# Nanobody side chains at the surface of a Streptomyces protein

The target was a pyridoxamine 5'-phosphate oxidase N-terminal domain-containing protein from Streptomyces.

Target sequence: MPLMRYGWEPQLGGGEGRAPRRGYRGPSTPPNRPLEDPVPVPLGEDVLALLRLPSTCYIATTMPDGSPQLTQTWVDTDGEHVLINSVESHQKTRNIARDPRVAIAVADPAQPASYVQIRGRVVRVTTEGAAEHIEALAQKYLGGPYPWFGGRDQVRVLYVIQPERISSPRG

Starting binder, a nanobody numbered sequentially along its chain: QLQLVESGGGLVQAGGSLRLSCTASGSTLIMGWFRQGPGKEREFVASIDRLDGEIYYVDSVKGRFTISRDNAKNTLYLQMNSLKSEDTAVYYCAAISPGRVRLELHWGKGTRVTVSS

Predicted structure:
Amino acid sequence: MPLMRYGWEPQLGGGEGRAPRRGYRGPSTPPNRPLEDPVPVPLGEDVLALLRLPSTCYIATTMPDGSPQLTQTWVDTDGEHVLINSVESHQKTRNIARDPRVAIAVADPAQPASYVQIRGRVVRVTTEGAAEHIEALAQKYLGGPYPWFGGRDQVRVLYVIQPERISSPRG
Amino acid sequence: QLQLVESGGGLVQAGGSLRLSCTASGSTLIMGWFRQGPGKEREFVASIDRLDGEIYYVDSVKGRFTISRDNAKNTLYLQMNSLKSEDTAVYYCAAISPGRVRLELHWGKGTRVTVSS
Repeated sequence: MPLMRYGWEPQLGGGEGRAPRRGYRGPSTPPNRPLEDPVPVPLGEDVLALLRLPSTCYIATTMPDGSPQLTQTWVDTDGEHVLINSVESHQKTRNIARDPRVAIAVADPAQPASYVQIRGRVVRVTTEGAAEHIEALAQKYLGGPYPWFGGRDQVRVLYVIQPERISSPRG
Repeated sequence: QLQLVESGGGLVQAGGSLRLSCTASGSTLIMGWFRQGPGKEREFVASIDRLDGEIYYVDSVKGRFTISRDNAKNTLYLQMNSLKSEDTAVYYCAAISPGRVRLELHWGKGTRVTVSS
């Protein structure tokens, strides 16, 4: 089954406001009533269940030039946030420090076509509890202790991610 | 069950070279080398990620050891140059592989490297 890459959007350059001249393609900024700032969204029961499985997870971050970087990672949740463990010196940590917006795909390994997309932002990057967190992830994914495939001098960090939008083919 | 079989250990004089091999009997996601010296805890040496090819070394071996992988032979190598007495250890191959329910961590039985002065 080919993977469904959810996340492309129509490529509309502004769309709604009309310029008076033919050929004007400037961005349209409709005079809308301002929406409220994006608010956190809850992780529903099905998404929580998926995050608690040893699910396949990819995270997209923004490189300095604005292009995406996509990497595979382990994932869990504290019930409210998506939690990802990484390394302080890795590129995605630097990307997040510059631009905290992320997109995450999580797939049930038994049903990979039924993935969930989560868009949100990293609200905290911390070393506090990060070594314990990677051990907890290792227990979930490996059934045992983390083997430290980068050495013990590696500085682990925890990304605390606030969901802002969740999309699932399951509806 | 995944099997990891190491070879290539032996006795070598300081400044010499050895090449370790580890053949996996099945699919792996990440493979690496660890070592345990006399009276010491097992420590990480080097690893390579199957998908993106990311390579990591412990600082004490950078510039002297080279990890590589032959995907067709499903074999991990560690080329060890400029060996020092402190490199004396049992070297273990480790791998993470897919399992039925979750990922599985596997260790080889180890191969002994002795560096004499």

All structures and shifts in binding described here were predicted by computation, and none was measured.

## The aromatic patch around target Tyr141 and Phe149

Trial 1 changed binder Ala94 to Gly, Leu103 to Ile and Leu105 to Arg, and ranked far worse than the start. Ala94 had rested against target Phe149, Leu105 against target Pro147 and Phe149, and Leu103 against target Trp74, Tyr141 and Leu142. The variant could not be placed reliably. A charge among nonpolar groups may have been costly, but no change was tested alone.

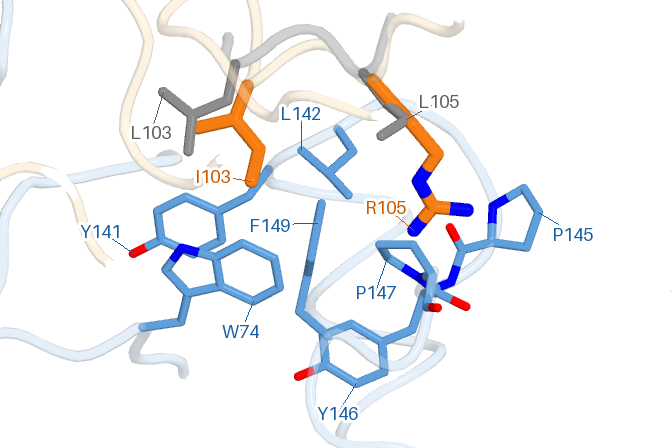
Leu103 to Ile and Leu105 to Arg, overlaid on the earlier pose near target Trp74, Tyr141 and Phe149, with old side chains gray, new ones orange and target residues blue. Throughout, dashed lines are the polar contacts of just the one model drawn; the text counts only contacts that most of the models share.

In trial 2, binder Ile96 to Asn and Arg102 to Glu greatly underperformed the start in silico. Ile96 had touched target Leu142 and Phe149, while Arg102 had lain along target Pro54, Tyr141, Leu142 and Gly143. No dependable pose emerged, so the added polarity, the charge reversal or both could have been responsible.

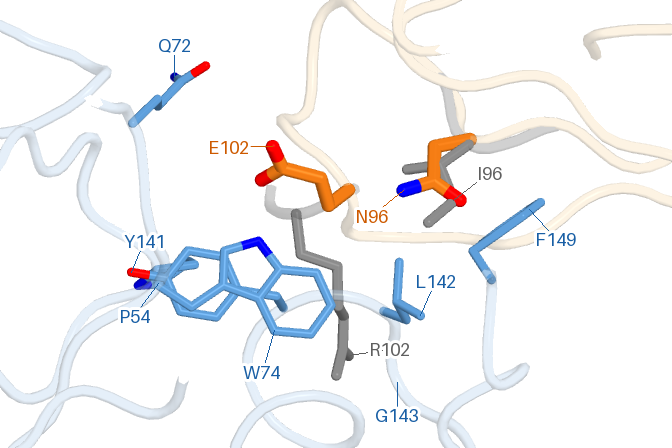
Ile96 to Asn and Arg102 to Glu, overlaid on the earlier pose near target Tyr141, Leu142 and Phe149.

Trial 3, binder Leu103 to Tyr, ranked better than the start and became the current lead. The tyrosine gave up leucine's contacts with target Trp74 and Leu142 but kept the packing and backbone hydrogen bond with target Tyr141. It also met target Gln72 and hydrogen-bonded to it, suggesting that a ring with a polar tip suited this site. Elsewhere, binder Tyr56 reached target Gly150, and binder Leu105 reached target Leu142.

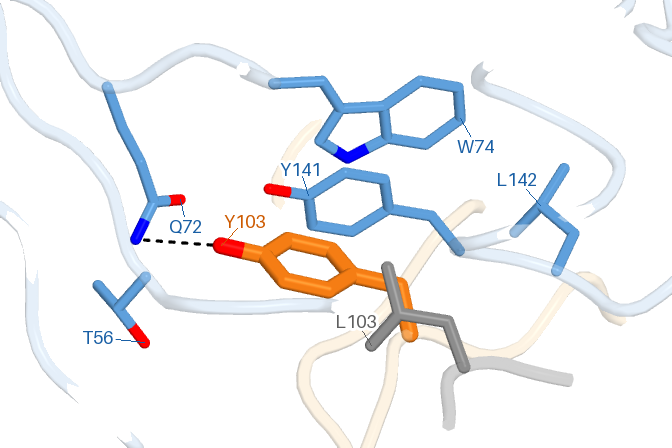
Leu103 to Tyr beside target Gln72, Trp74 and Tyr141.

With binder Gly32 to Pro, trial 4 ranked worse than the current lead. Proline pressed against target Phe149, which glycine had only grazed, but the binder shifted and lost the new contacts with target Gly150 and Leu142. A local gain apparently disturbed the wider fit.

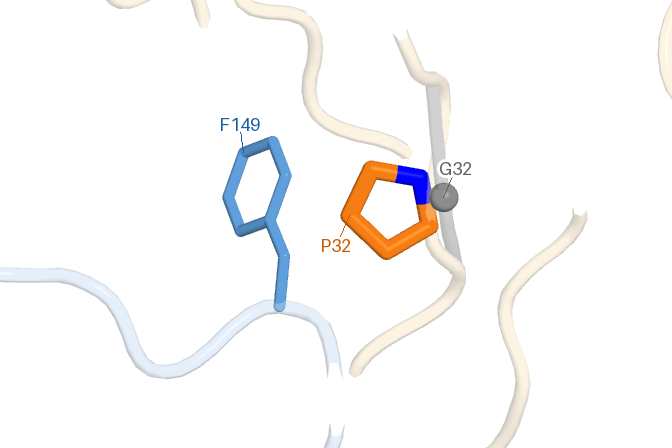
Gly32 to Pro beside target Phe149.

Trial 5 changed binder Ala94 to Tyr and underperformed the current lead in silico by a wide margin. Alanine's methyl group had sat against target Phe149, and the variant had no trustworthy pose. There was probably too little room for another ring.

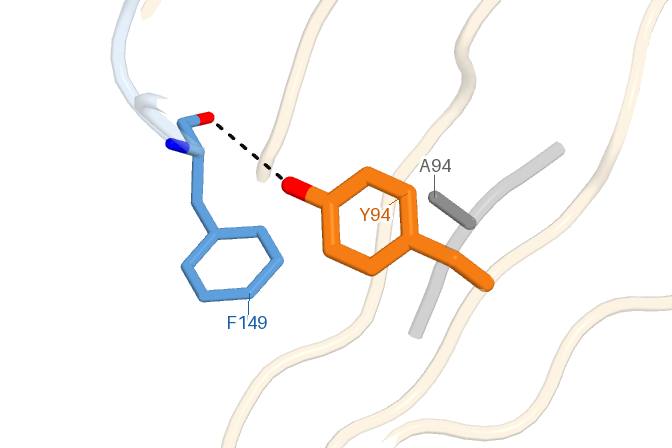
Ala94 to Tyr beside target Phe149.

## The surfaces at target Pro109 and His90

Trial 6 paired binder Leu51 to Ile with Pro98 to Phe and outperformed the current lead in silico, so both changes were kept. Position 51 lost a faint contact with target Gln72. Phe98 settled against target Thr56 and Pro109, whereas proline had lacked a stable partner. This packing plausibly outweighed the loss of binder Arg102's contacts with target Pro54 and Tyr141, and of binder Tyr103's backbone bond, though neither change was isolated.

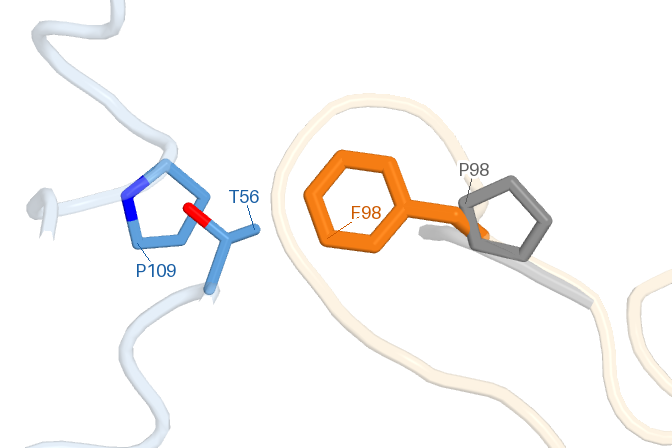
Pro98 to Phe beside target Thr56 and Pro109.

In trial 7, binder Asp52 to Glu, Glu54 to Lys and Tyr103 to Leu ranked far worse than the current lead. Position 52 had no lasting contact either way, and Lys54 only brushed target His90, where glutamate had packed. Leu103 retained target Trp74 but lost Gln72 and Tyr141. The pose moved, and binder Phe98 left its partners. Removing the tyrosine was a likely contributor.

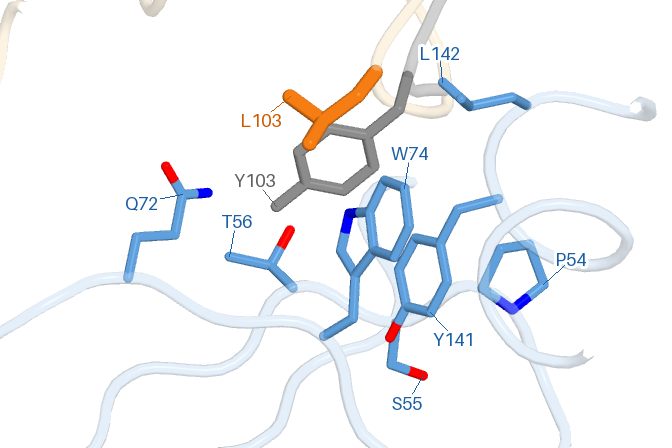
Tyr103 to Leu beside target Gln72, Trp74 and Tyr141.

Trial 8 changed binder Phe98 to Asn and Val101 to Ala, and underperformed the current lead in silico. Asn98 lost the packing against target Thr56 and Pro109, while position 101 traded glancing contacts with target Pro109 and Ala110 for one with target Pro54. In the altered pose, binder Arg102 regained target Tyr141, but binder Tyr103 stopped packing against target Gln72. A small amide seemed a poor substitute for the ring.

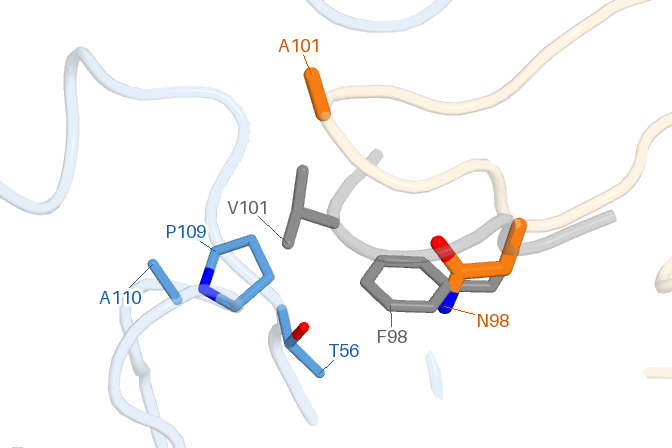
Phe98 to Asn and Val101 to Ala beside target Thr56, Pro109 and Ala110.

Trial 9 combined binder Arg50 to Trp, Glu54 to Arg and Glu104 to Met. It ranked better and replaced the current lead. Before and after, position 50 had no consistent partner, position 54 lay against target His90, and position 104 skimmed target Leu142. Binder Tyr103 lost its packing against target Gln72 but kept the hydrogen bond. These contacts did not explain the gain.

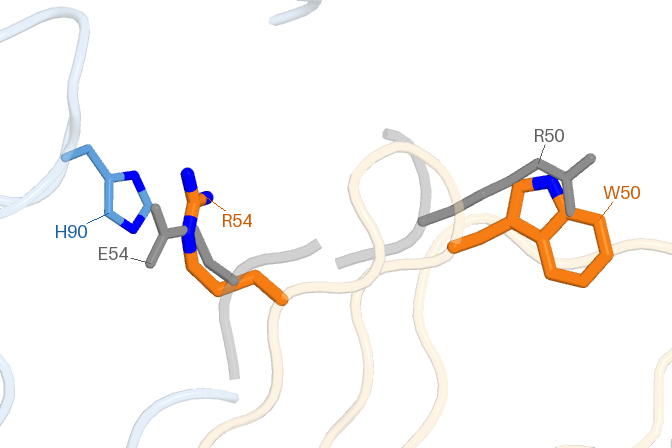
Glu54 to Arg and Arg50 to Trp, with target His90.

## The binder's CDR3 loop and neighbouring framework

Binder Phe98 to Ile, Tyr103 to His and Leu105 to Tyr made up trial 10, which ranked far worse than the current lead. The old residues had spanned much of the site, from target Thr56 and Pro109 through Gln72 and Tyr141 to Phe149. Without a credible pose for the variant, the loss could not be traced to any one change.

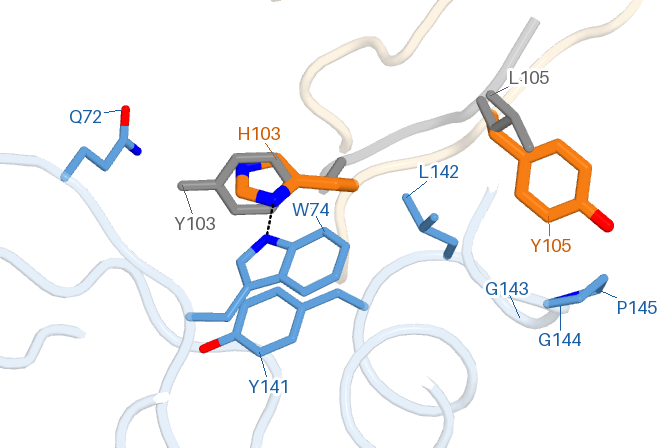
Tyr103 to His and Leu105 to Tyr near target Gln72, Trp74, Tyr141 and Leu142.

Trial 11, binder Val101 to Tyr, ranked about level with the current lead and was not kept. Valine had contacted target Pro109, and tyrosine added target Ala110 as the pose adjusted. The extra contact brought no evident predicted benefit.

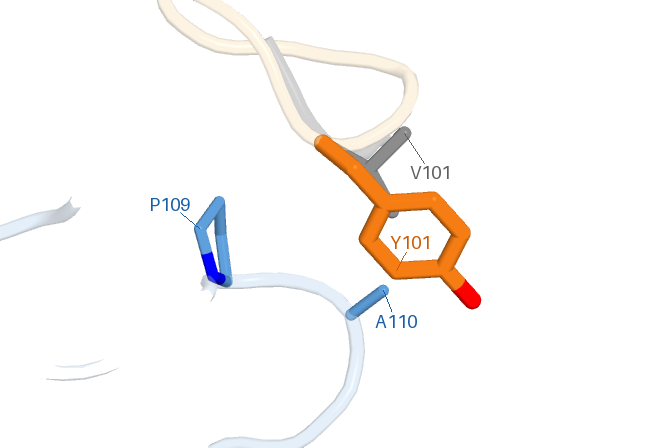
Val101 to Tyr beside target Pro109 and Ala110, with the old binder overlaid on the new pose.

In trial 12, binder Met31 to Tyr and Leu105 to Trp heavily underperformed the current lead in silico. Met31 had scarcely reached target Phe149, whereas Leu105 had fitted against target Leu142, Pro147 and Phe149. The new complex could not be modelled with confidence, perhaps because the larger rings crowded the interface or the binder's own core.

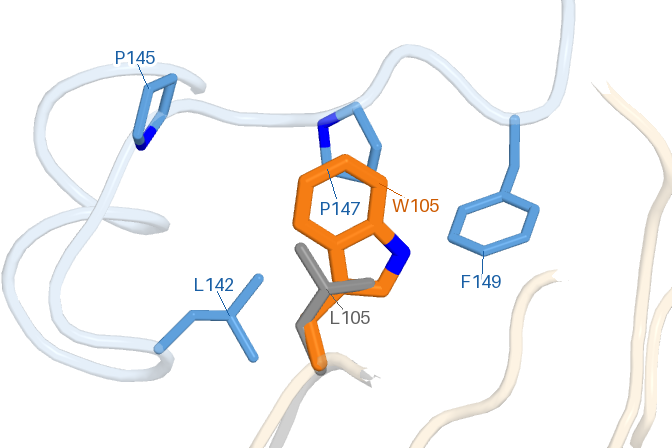
Leu105 to Trp, overlaid on the earlier pose near target Leu142, Pro147 and Phe149.

Trial 13 changed binder Phe98 to Pro and Tyr103 to Leu, and ranked far worse than the current lead. The binder moved, positions 98 and 101 lost their packing, and the hydrogen bond to target Gln72 disappeared. Leu103 touched target Trp74 and Leu142 and restored the backbone bond to target Tyr141, which binder Arg102 also contacted again. These recovered contacts evidently did not compensate.

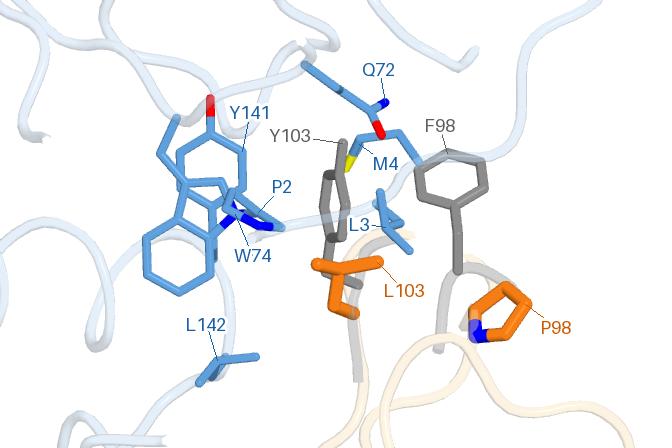
Tyr103 to Leu and Phe98 to Pro, with target Gln72, Trp74, Tyr141 and Leu142.

With binder Ser47 to Asn, Ala94 to Leu and Val101 to Trp, trial 14 greatly underperformed the current lead in silico. Position 47's hydrogen bond moved from the backbone of target Phe149 to that of Gly150. Leu94 added target Pro147, and Trp101 added target Ala110. However, the pose changed, separating binder Leu105 from target Pro147 and Phe149, and binder Arg54 from target His90. Bulk at position 94 may have displaced Leu105.

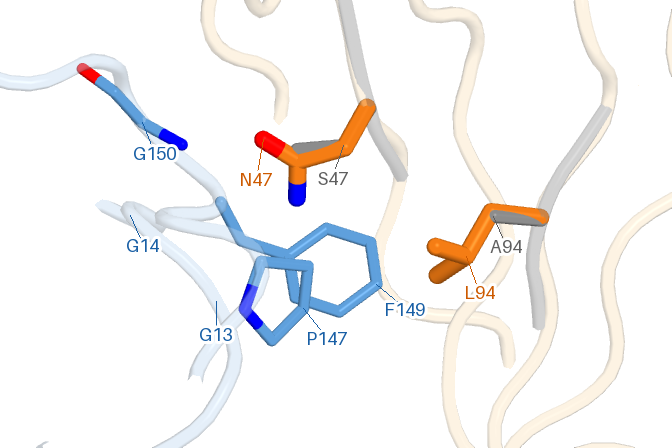
Ser47 to Asn and Ala94 to Leu near target Pro147, Phe149 and Gly150, with the old binder overlaid on the new pose.

Trial 15 changed binder Phe98 to Pro, Val101 to Ile and Tyr103 to Leu, and ranked far worse than the current lead. Pro98 found no steady partner, Ile101 only grazed target Pro54 and Pro109, and Leu103 held only target Trp74. Binder Arg102 regained target Tyr141. As in trial 13, losing both aromatic residues was the likeliest cause.

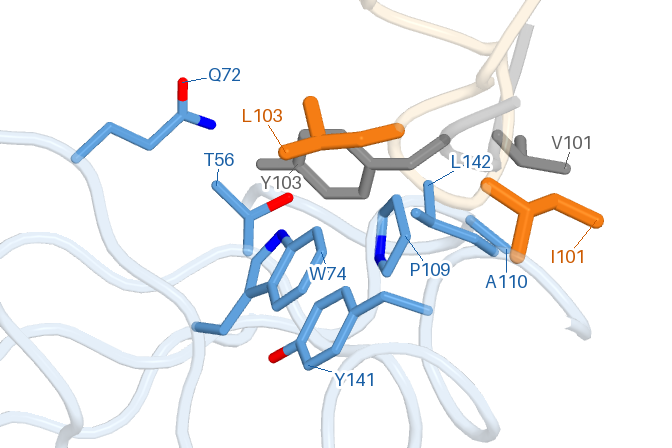
Tyr103 to Leu and Val101 to Ile near target Gln72, Trp74, Pro109 and Tyr141.

## The whole interface

The best design came from trial 9 and ranked far better than the start. It carried Arg50 to Trp, Leu51 to Ile, Glu54 to Arg, Pro98 to Phe, Leu103 to Tyr and Glu104 to Met, and its interface was confidently predicted.

Final sequence: QLQLVESGGGLVQAGGSLRLSCTASGSTLIMGWFRQGPGKEREFVASIDWIDGRIYYVDSVKGRFTISRDNAKNTLYLQMNSLKSEDTAVYYCAAISFGRVRYMLHWGKGTRVTVSS

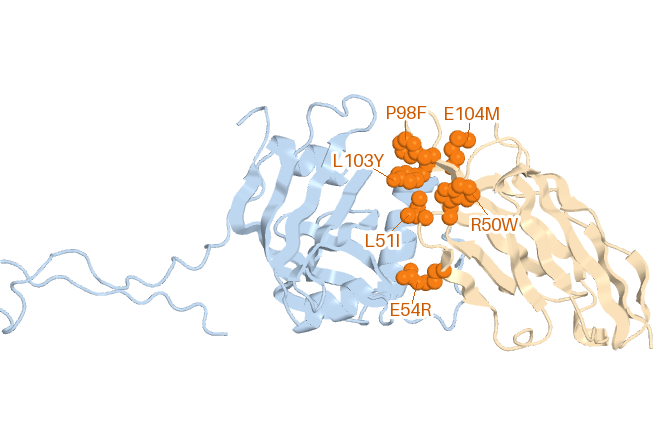
The final complex, with the target pale blue, the binder pale orange and side chains that differ from the start as orange spheres.

The predictions favored a nonpolar cradle for target Phe149, built from binder Ile30, Phe34, Phe44, Ala94, Ile96 and Leu105. Hydrogen bonds ran from binder Ser47 to the backbone of that phenylalanine and from binder Tyr56 to target His90. Tyrosine was favored at binder position 103, bonding to target Gln72 while lying against Trp74 and Tyr141. Phenylalanine appeared to suit position 98, covering target Thr56 and Pro109. Valine sufficed at 101, while Trp50, Arg54 and Met104 were supported only as a group.

The predictions disfavored proline at binder position 32 and tyrosine at 94. Less certainly, because the changes came in combination, they argued against polarity at 96, charge or large rings at 105, and giving up Phe98 or Tyr103. Overall, they favored preserving the close fit around target Phe149 while extending aromatic side chains toward target Gln72 and Pro109.